Substitutions in an antibody Fv designed against a Planctomycetia plasmid stabilization protein

The target was a plasmid stabilization protein from Planctomycetia, with the sequence: MNGRISKRRAAERDLVDVFHYYLSKKTLKTARGFLTQAEATFERLAKMPSLGTRYHLPGRDDVEVRYMPISRFRMYIVFYRPATDGVEILRVIHGARDIESLAGLHPG

The starting Fv, its heavy chain (HC) and light chain (LC) each numbered sequentially, was: VH: EVQLVESGGGLVQPGGSLRLSCAASGFTSLFVFTHWVRQAPGKGLEWVAYIYGEKQSPSYADSVKGRFTISADTSKNTAYLQMNSLRAEDTAVYYCARQNIKVSNGGAEFYWGQGTLVTVSS VL: DIQMTQSPSSLSASVGDRVTITCRASQSIGNYLAWYQQKPGKAPKLLIYSASSLQSGVPSRFSGSRSGTDFTLTISSLQPEDFATYYCQQDYSIFWTFGQGTKVEIK

Structure prediction before any mutation:
């Protein structure tokens, strides 16, 4: 288990918002399951930062952003940046949302 | 160390209103669920409401819907319970409880205040 | 709502006795159950979380177990400070519910 995981505050908020959604609609088991599967996905990305698909930010060629679905919760997409010794988690967004308005307008 | 201090309890007549506060200090998490739980004299614990402060998302027990409003001011680390149209059966010690969520696994830390007494009596 | 049915509602016991309190959930809740101790004039104190995990600072004479939807709090050798009321609580959903309580009194 090599590679560091850091999370931006916006990503932490995204994660807890989804946790609350599942807790309010389903169960604590499902809500905790989301967080553990998200973390497991982050661990895979920290080990292999190039695993996700490159996401091209307009006007930001200096920043490499990638994305990947969260294991078992594939409607949720993690957006991350490779770092020297791991990954930085930028956002966790439902795939049906307008990603351009979230990622491009509010870079964090 | 998280500390929770309830305030705003007191004696009020039926039909009256009170606003309870739950002030937190010493916390380490930005993502907090605040609950209100009450205990009538000689009775058990009854959940009243919760709010997820970041989204201002409240929910209520049926016994208080339409009369009580929970809110949060995350900048002051304080949650509020506005109690309107109070009835004798609302007489209780009101506890706040805070639930902090660890984002890596969904584990929770729970903290309880010492309670504030609300007495609804003519 | 998930109902928590706690029994007995009260019991009398002597110091040194083994005390068992049970709580039954109206549906499957996994291990998402907590046990609290409450003394007069005090806030509830968490003893057991996740059905069987002992909270830090709680004496090892307290233990919790689960069989299906039945949950048990055991005090292996009752001490003078253990005379109190005990509550179970489910946190399977965000809408908490509590058992009605068990008062443990000196015999």
């Amino acid at each position: 288990m090599n590679g560091r995981i850091s999370k931006r505050r916006a990503a932490e908020r995204d994660l807890v918002d989804v946790f609350h959604y599942y807790l309010s609609k389903k169960t604590l088991k499902t809500a905790r399951g989301f967080l553990t599967q998200a973390e497991a996905t982050f661990e895979r990305l920290a080990k292999m930062p190039s695993l996700g698909t490159r996401y091209h930010l307009p006007g930001r060629d200096d920043v490499e952003v990638r994305y990947m679905p969260i294991s078992r919760f594939r409607m949720y997409i993690v957006f991350y940046r490779p770092a020297t010794d791991g990954v930085e988690i930028l956002r966790v967004i439902h795939g049906a949302r307008d990603i351009e308005s979230l990622a491009g307008l509010h870079p964090g | 160390e998280v500390q929770l201090v309830e305030s705003g309890g007191g004696l009020v007549q039926p039909g009256g209103s009170l606003r309870l506060s739950c002030a937190a200090s010493g916390f380490t998490s930005l993502f907090v669920f605040t609950h209100w739980v009450r205990q009538a004299p000689g009775k058990g614990l009854e959940w009243v409401a919760y709010i997820y402060g970041e989204k201002q998302s409240p929910s209520y027990a049926d016994s208080v819907k339409g009369r009580f409003t929970i809110s949060a001011d995350t900048s002051k680390n304080t949650a509020y319970l506005q109690m309107n149209s109070l009835r004798a059966e609302d007489t209780a010690v009101y506890y706040c409880a805070r639930q902090n969520i660890k984002v890596s696994n969904g584990g929770a830390e729970f903290y309880w205040g010492q309670g504030t007494l609300v007495t609804v009596s003519s | 709502d998930i109902q928590m049915t706690q029994s007995p509602s009260s019991l009398s016991a002597s110091v040194g006795d083994r005390v068992t309190i049970t709580c039954r959930a109206s549906q499957s809740i996994g291990n998402y159950l907590a046990w609290y101790q409450q003394k007069p004039g005090k806030a509830p104190k968490l003893l057991i979380y996740s059905a069987s995990s002992l909270q830090s600072g709680v004496p090892s004479r307290f233990s919790g177990s689960r069989s299906g939807t039945d949950f048990t709090l055991t005090i292996s050798s009752l001490q003078p400070e253990d005379f109190a009321t005990y509550y179970c609580q489910q946190d399977y959903s965000i809408f908490w519910t509590f058992g009605q309580g068990t008062k443990v009194e000196i015999k």

All structures and effects on binding described here were predicted by computation, and none was measured.

Evaluation of LC G30E, in CDR-L1, suggested essentially unchanged binding to the target. The original glycine had no side chain and made no persistent contact, whereas the glutamate formed a salt bridge with target K29. Although the charges were complementary, a pairing between flexible surface side chains often gains little, because both must give up water and freedom of movement. That may have been the case here. The starting design remained the baseline.

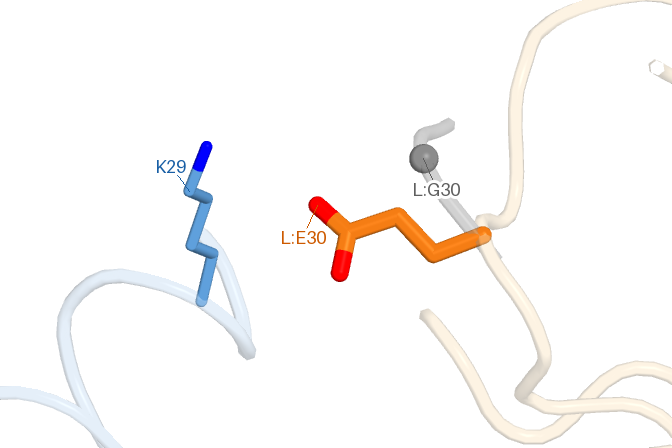
LC G30E is shown with target K29, with the old side chain in gray, the new one in orange and target residues in blue, as in all close-ups. Each close-up shows one of several predicted models, with close polar atoms joined by dashes; some don't hold up in repeat predictions, and the text doesn't count them.

Following the combined substitutions HC S57G, HC G106N and LC Y32W, the complex showed severely impaired binding in the prediction. In the baseline, HC S57 in CDR-H2 grazed target H20, and HC G106 in CDR-H3 lay at the edge of contact with target F19, R32 and L35. LC Y32 in CDR-L1 rested against target L28 and R32. The variant could not be placed on the target with confidence, so its contacts were unknown. Removing one glycine and introducing another could have altered the HC loops, and tryptophan could have been too bulky for the tyrosine's site, but no single substitution could be blamed. All three were discarded.

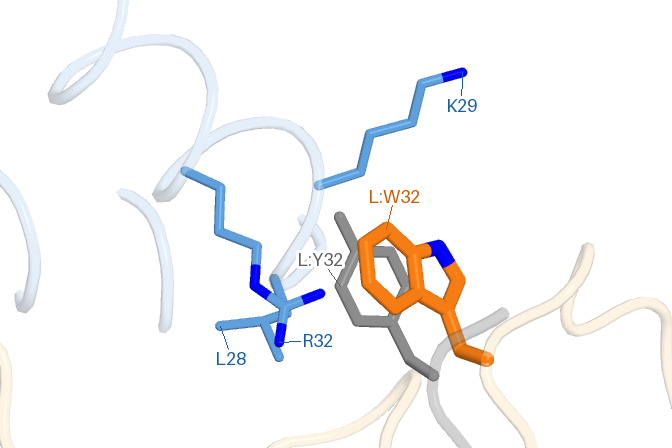
LC Y32W is shown with target L28, K29 and R32.

Relative to the baseline, LC I94W in CDR-L3 was predicted to bind about equally well. The isoleucine had packed against target L23, and the larger indole ring kept that contact while extending to target S24. Elsewhere, HC V103 gained contact with target L15, and LC D91 with target L28. The position evidently had room for a large aromatic group, but the added contacts brought no clear advantage, and the isoleucine was retained.

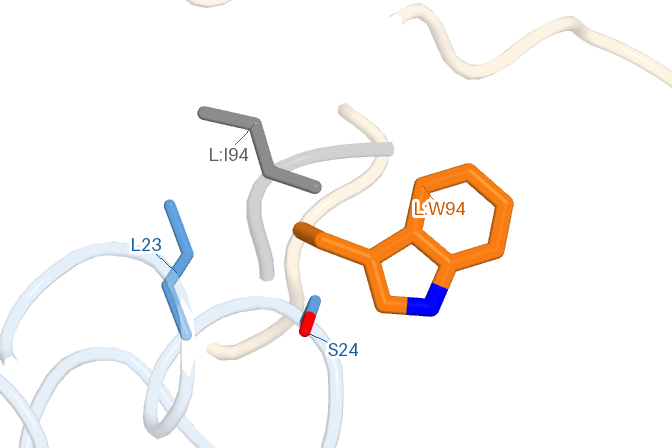
LC I94W is shown with target L23 and S24.

When HC F31Y was introduced into CDR-H1, the interaction with the target was expected to persist at about the same strength. The phenylalanine ring lay against target E12, R13 and V16. Tyrosine preserved this packing, and its hydroxyl added a hydrogen bond to the backbone of target R9. Since a hydroxyl also bonds well to water, the new interaction may have done little more than repay the cost of moving it into the interface. The baseline did not change.

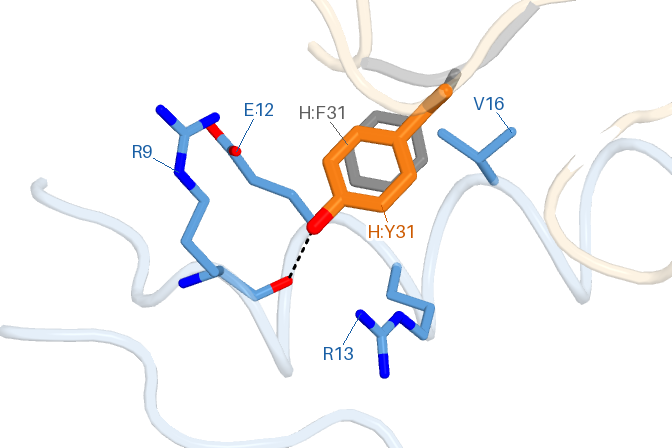
HC F31Y is shown with target R9, E12, R13 and V16.

Assessment of HC E54R, in CDR-H2, suggested better binding to the target. The glutamate had packed against target R13 and formed a salt bridge with it. The arginine instead formed a salt bridge with target D17 and packed against both R13 and D17, although this brought its positive charge close to that of R13. These two target residues lie about one helical turn apart, so a side chain of either charge could find a partner. The longer reach and broader packing of arginine presumably outweighed the repulsion. This variant became the baseline.

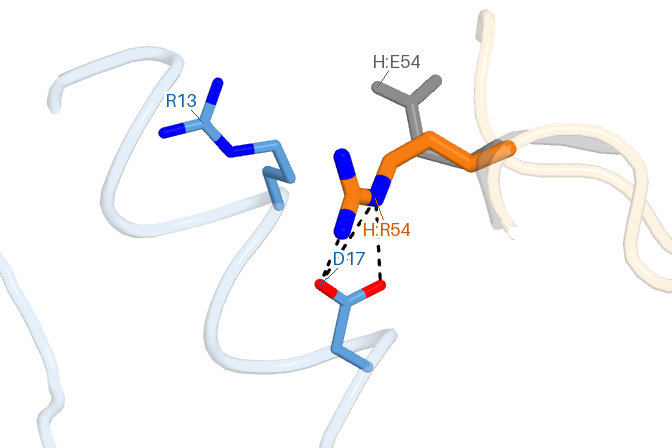
HC E54R is shown with target R13 and D17.

After LC I94L, the modelled complex showed greatly impaired binding. Leucine packed against target L23 just as isoleucine had, so the contacts did not explain the loss. The two isomers differ in where the side chain branches, but a simple need for isoleucine's shape would not account for the earlier tolerance of tryptophan. The result cautioned against assuming that a chemically conservative substitution will be harmless, and it was not carried forward.

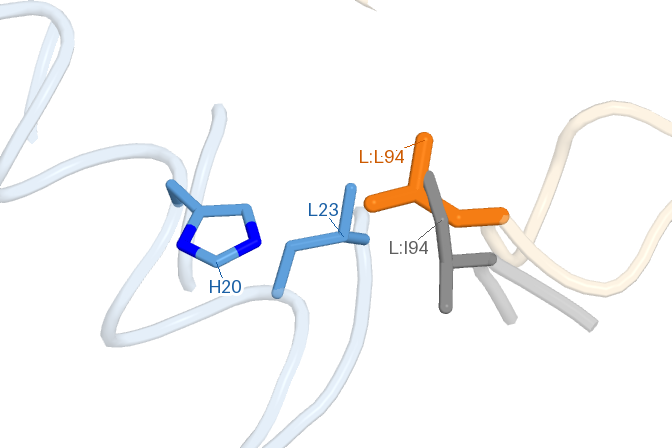
LC I94L is shown with target H20 and L23.

Compared with the baseline, a variant combining HC Y50F, HC Y52H and HC I101T was predicted to bind far worse. In CDR-H2, HC Y50 had packed against target H20 and formed a hydrogen bond with it, while HC Y52 had covered target V16, D17 and H20 and formed a hydrogen bond with D17. HC I101 in CDR-H3 had rested on target F19. No reliable binding arrangement emerged for the variant. The substitutions removed both tyrosine hydroxyls and put a smaller, more polar residue next to F19, so they may have weakened several neighboring interactions on one target helix at once. Their separate effects could not be resolved, and the set was rejected.

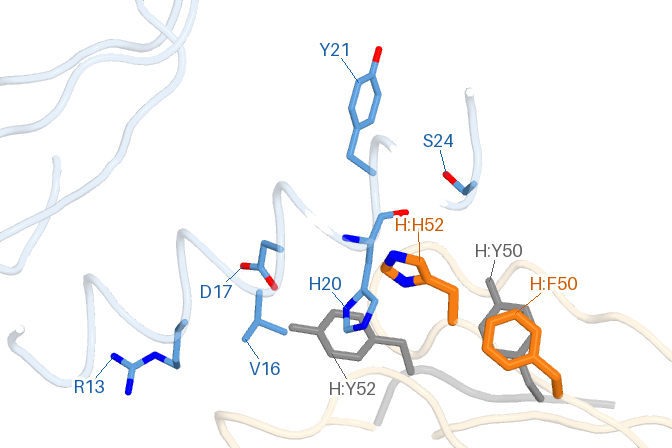
HC Y52H and HC Y50F are shown with target R13, V16, D17, H20, Y21 and S24.

With HC V103M applied in CDR-H3, binding to the target was expected to weaken. The valine had packed against target K7, on a strand, and target L15, on the adjacent helix. Methionine kept L15 but lost K7, lying instead along the helix against target E12 and V16. In this setting, the longer and more flexible side chain may have been a poorer fit than the compact valine, despite reaching more of the helix. Valine stayed in the baseline.

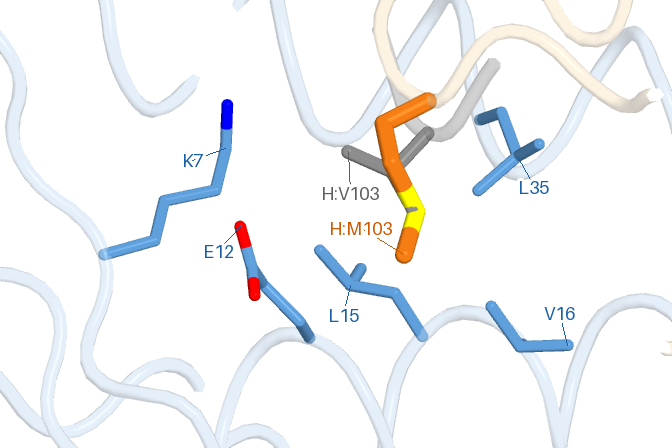
HC V103M is shown with target K7, E12, L15, V16 and L35.

Evaluation of LC S93T, in CDR-L3, pointed to better binding in the model. The serine had made no lasting contact, and the threonine only brushed target K26, while LC Y32 lost its packing against target R32. These changes offered little explanation for the gain. Threonine's additional methyl group restricts the backbone and might have steadied the loop, although this was only an inference. The substitution joined HC E54R in the baseline.

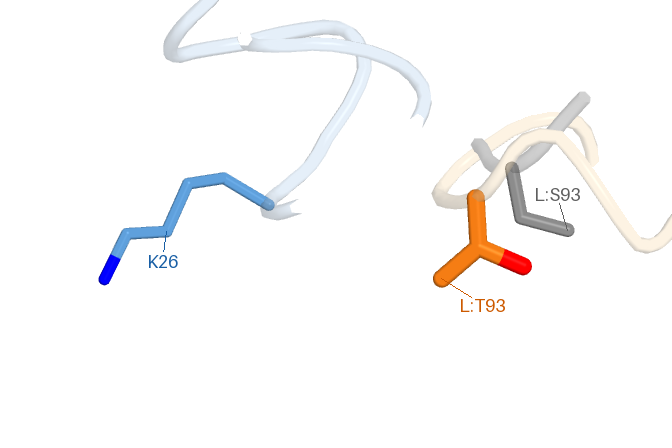
LC S93T is shown with target K26.

Following HC V103M on this updated baseline, the predicted complex again showed impaired binding. As before, the valine's contacts with target K7 and L15 gave way to methionine contacts with target E12, L15 and V16. HC Y52 also gained a hydrogen bond to the backbone of target D17, but this did not offset the loss. The repeated result suggested that methionine was unfavorable when it lay in this orientation along the helix, and it was not retained.

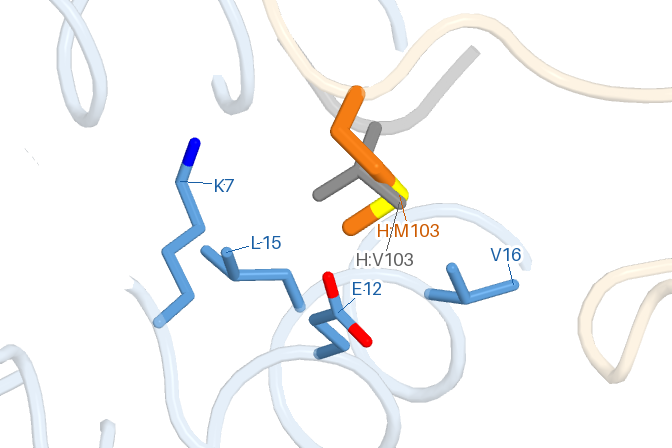
HC V103M is shown with target K7, E12, L15 and V16.

Relative to the same baseline, LC G30E was predicted to bind much the same. Where glycine had made no consistent contact, glutamate again formed a salt bridge with target K29 and this time also packed against it. The pairing had now appeared in two backgrounds without a clear benefit, consistent with a small net contribution from this charge interaction. Glycine was kept.

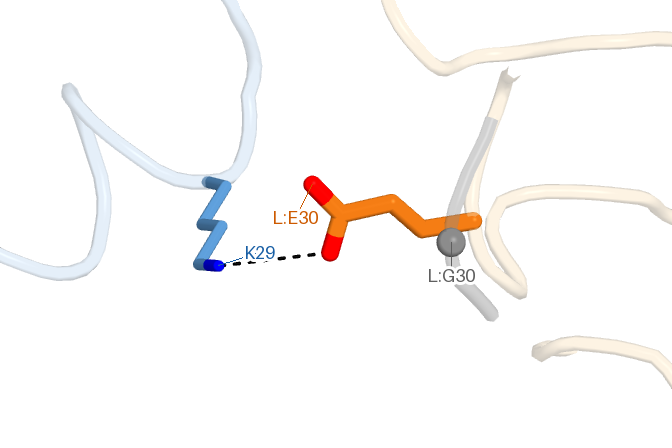
LC G30E is shown with target K29.

When LC F95S was made in CDR-L3, binding was expected to remain essentially unchanged. Neither phenylalanine nor serine made sustained contact with the target. Replacing a large aromatic group with a small polar one was a substantial chemical change, and its lack of effect suggested that this side chain contributed little to recognition, even though it adjoined the more sensitive LC I94. The baseline was left as it was.

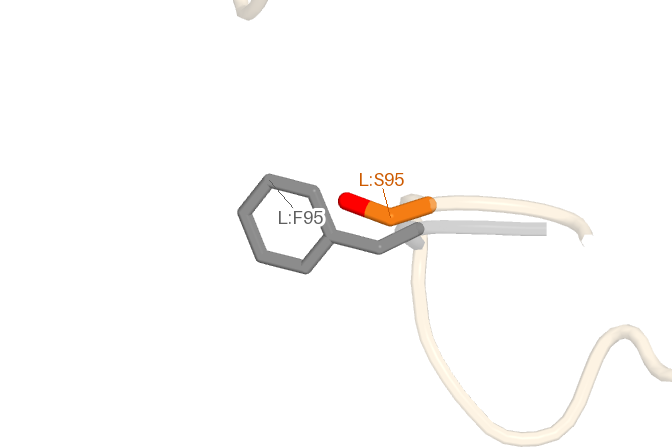
LC F95S is shown with no target residue near enough to be drawn.

Assessment of HC Y52F, in CDR-H2, suggested poorer binding to the target. Phenylalanine preserved the tyrosine's packing against target V16 and H20 but lost both the packing and the hydrogen bond with target D17. Because the two residues differ only by a hydroxyl, the comparison suggested that this group was useful while the ring was positioned to present it to D17. Tyrosine remained in the baseline.

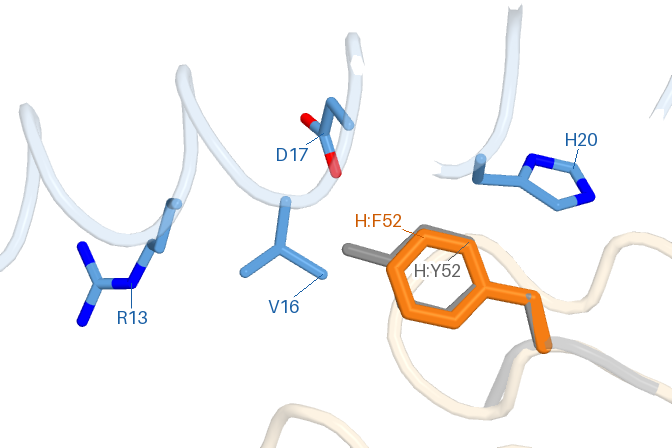
HC Y52F is shown with target R13, V16, D17 and H20.

After HC Y52K, HC N105F and LC D91I were introduced together, the complex showed severely impaired binding in the prediction. HC Y52 had engaged target V16, D17 and H20, HC N105 in CDR-H3 had lightly touched target R32, L35 and T36, and LC D91 in CDR-L3 had packed against target L28. The position of the variant on the target was too uncertain for contacts to be assigned. Lysine might in principle pair with D17, but it lacks the flat ring that covered V16 and H20, and the other substitutions replaced small polar groups with bulkier hydrophobic ones. Any of these could have contributed, and none was adopted.

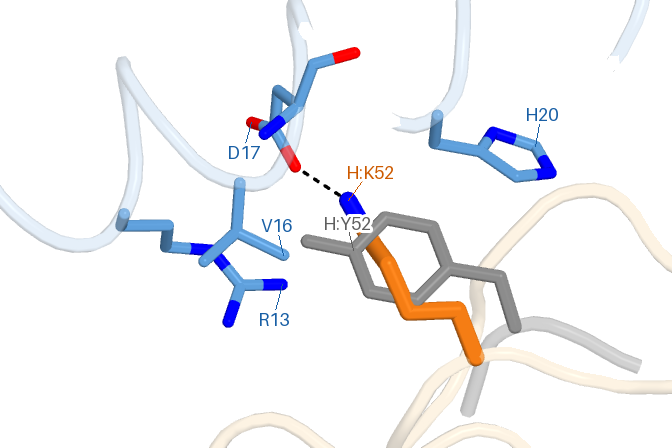
HC Y52K is shown with target R13, V16, D17 and H20.

Compared with the baseline, a variant combining HC Y52F, HC N100D and HC V103M was predicted to bind better, and the Fv shifted on the target. HC F52 gave up the tyrosine's interactions with target D17 but packed against target F19 as well as V16 and H20. HC M103 kept target L15, lost K7 and reached target L35 and E39, rather than E12 and V16 as it had when substituted alone. At HC position 100 in CDR-H3, neither asparagine nor aspartate made steady contact. In CDR-H1, HC L30 gained target E12 and V16, HC F31 exchanged target E12 and R13 for L15, and HC F33 lost target H20.

HC Y52F and HC V103M had each been unfavorable alone, so their effects evidently depended on context. The shifted arrangement may have given both side chains better hydrophobic surroundings. HC N100D could have influenced the loop indirectly, but it was never examined alone, and the gain belonged to the combination. All three substitutions were carried forward.

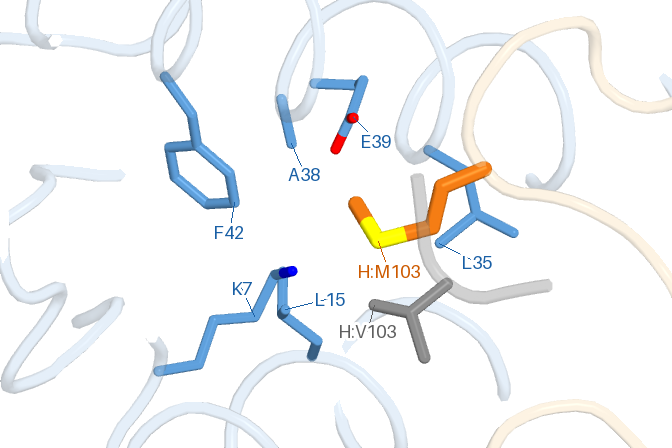
HC V103M is shown with target K7, L15, L35, A38, E39 and F42, with the previous binder superimposed on the new pose.

This variant was the best design overall, with a confidently modelled interface and far better predicted binding than the starting Fv. It carried HC Y52F, E54R, N100D and V103M together with LC S93T.

Final sequence: VH: EVQLVESGGGLVQPGGSLRLSCAASGFTSLFVFTHWVRQAPGKGLEWVAYIFGRKQSPSYADSVKGRFTISADTSKNTAYLQMNSLRAEDTAVYYCARQDIKMSNGGAEFYWGQGTLVTVSS VL: DIQMTQSPSSLSASVGDRVTITCRASQSIGNYLAWYQQKPGKAPKLLIYSASSLQSGVPSRFSGSRSGTDFTLTISSLQPEDFATYYCQQDYTIFWTFGQGTKVEIK

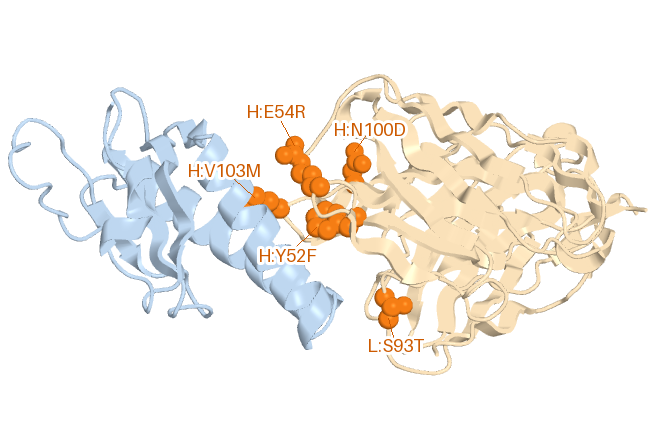
The whole final complex is shown with the target in pale blue, the binder in pale orange and the side chains that differ from the start as orange spheres.

Taken together, the predictions favored a binder that covered the hydrophobic helical surface formed by target L15, V16, F19, L23 and L35. In the final design, aromatic rings at HC F31, F33 and F52 converged on target F19, with HC L30 against target V16 and the flexible HC M103 spanning target L15 and L35. Phenylalanine at HC position 52 and methionine at HC position 103 were favored only together and alongside HC D100. In the earlier arrangement, tyrosine and valine were preferred.

Around this surface, the models favored complementary polar groups. Arginine was preferred to glutamate at HC position 54, although in the final arrangement it packed against target V16 and the salt bridge to target D17 came from HC K55. The hydroxyl-bearing HC S57 formed a hydrogen bond with target H20. Target R32 was held by a salt bridge from the acidic LC D91, packing from the aromatic LC Y32, and backbone hydrogen bonds involving HC G106, LC D91 and LC Y92. LC Y92 and I94 packed against target K29 and L28, respectively, and threonine was preferred to serine between them.

The predictions argued against leucine at LC position 94 and against the combinations that replaced the six-membered ring at HC position 52 or LC Y32 while also altering other contact residues. They gave no clear reward for an added salt bridge to target K29, a hydrogen bond to the backbone of target R9 or extra bulk near target S24. They favored side chains that fitted the helical surface as a group over the accumulation of isolated contacts.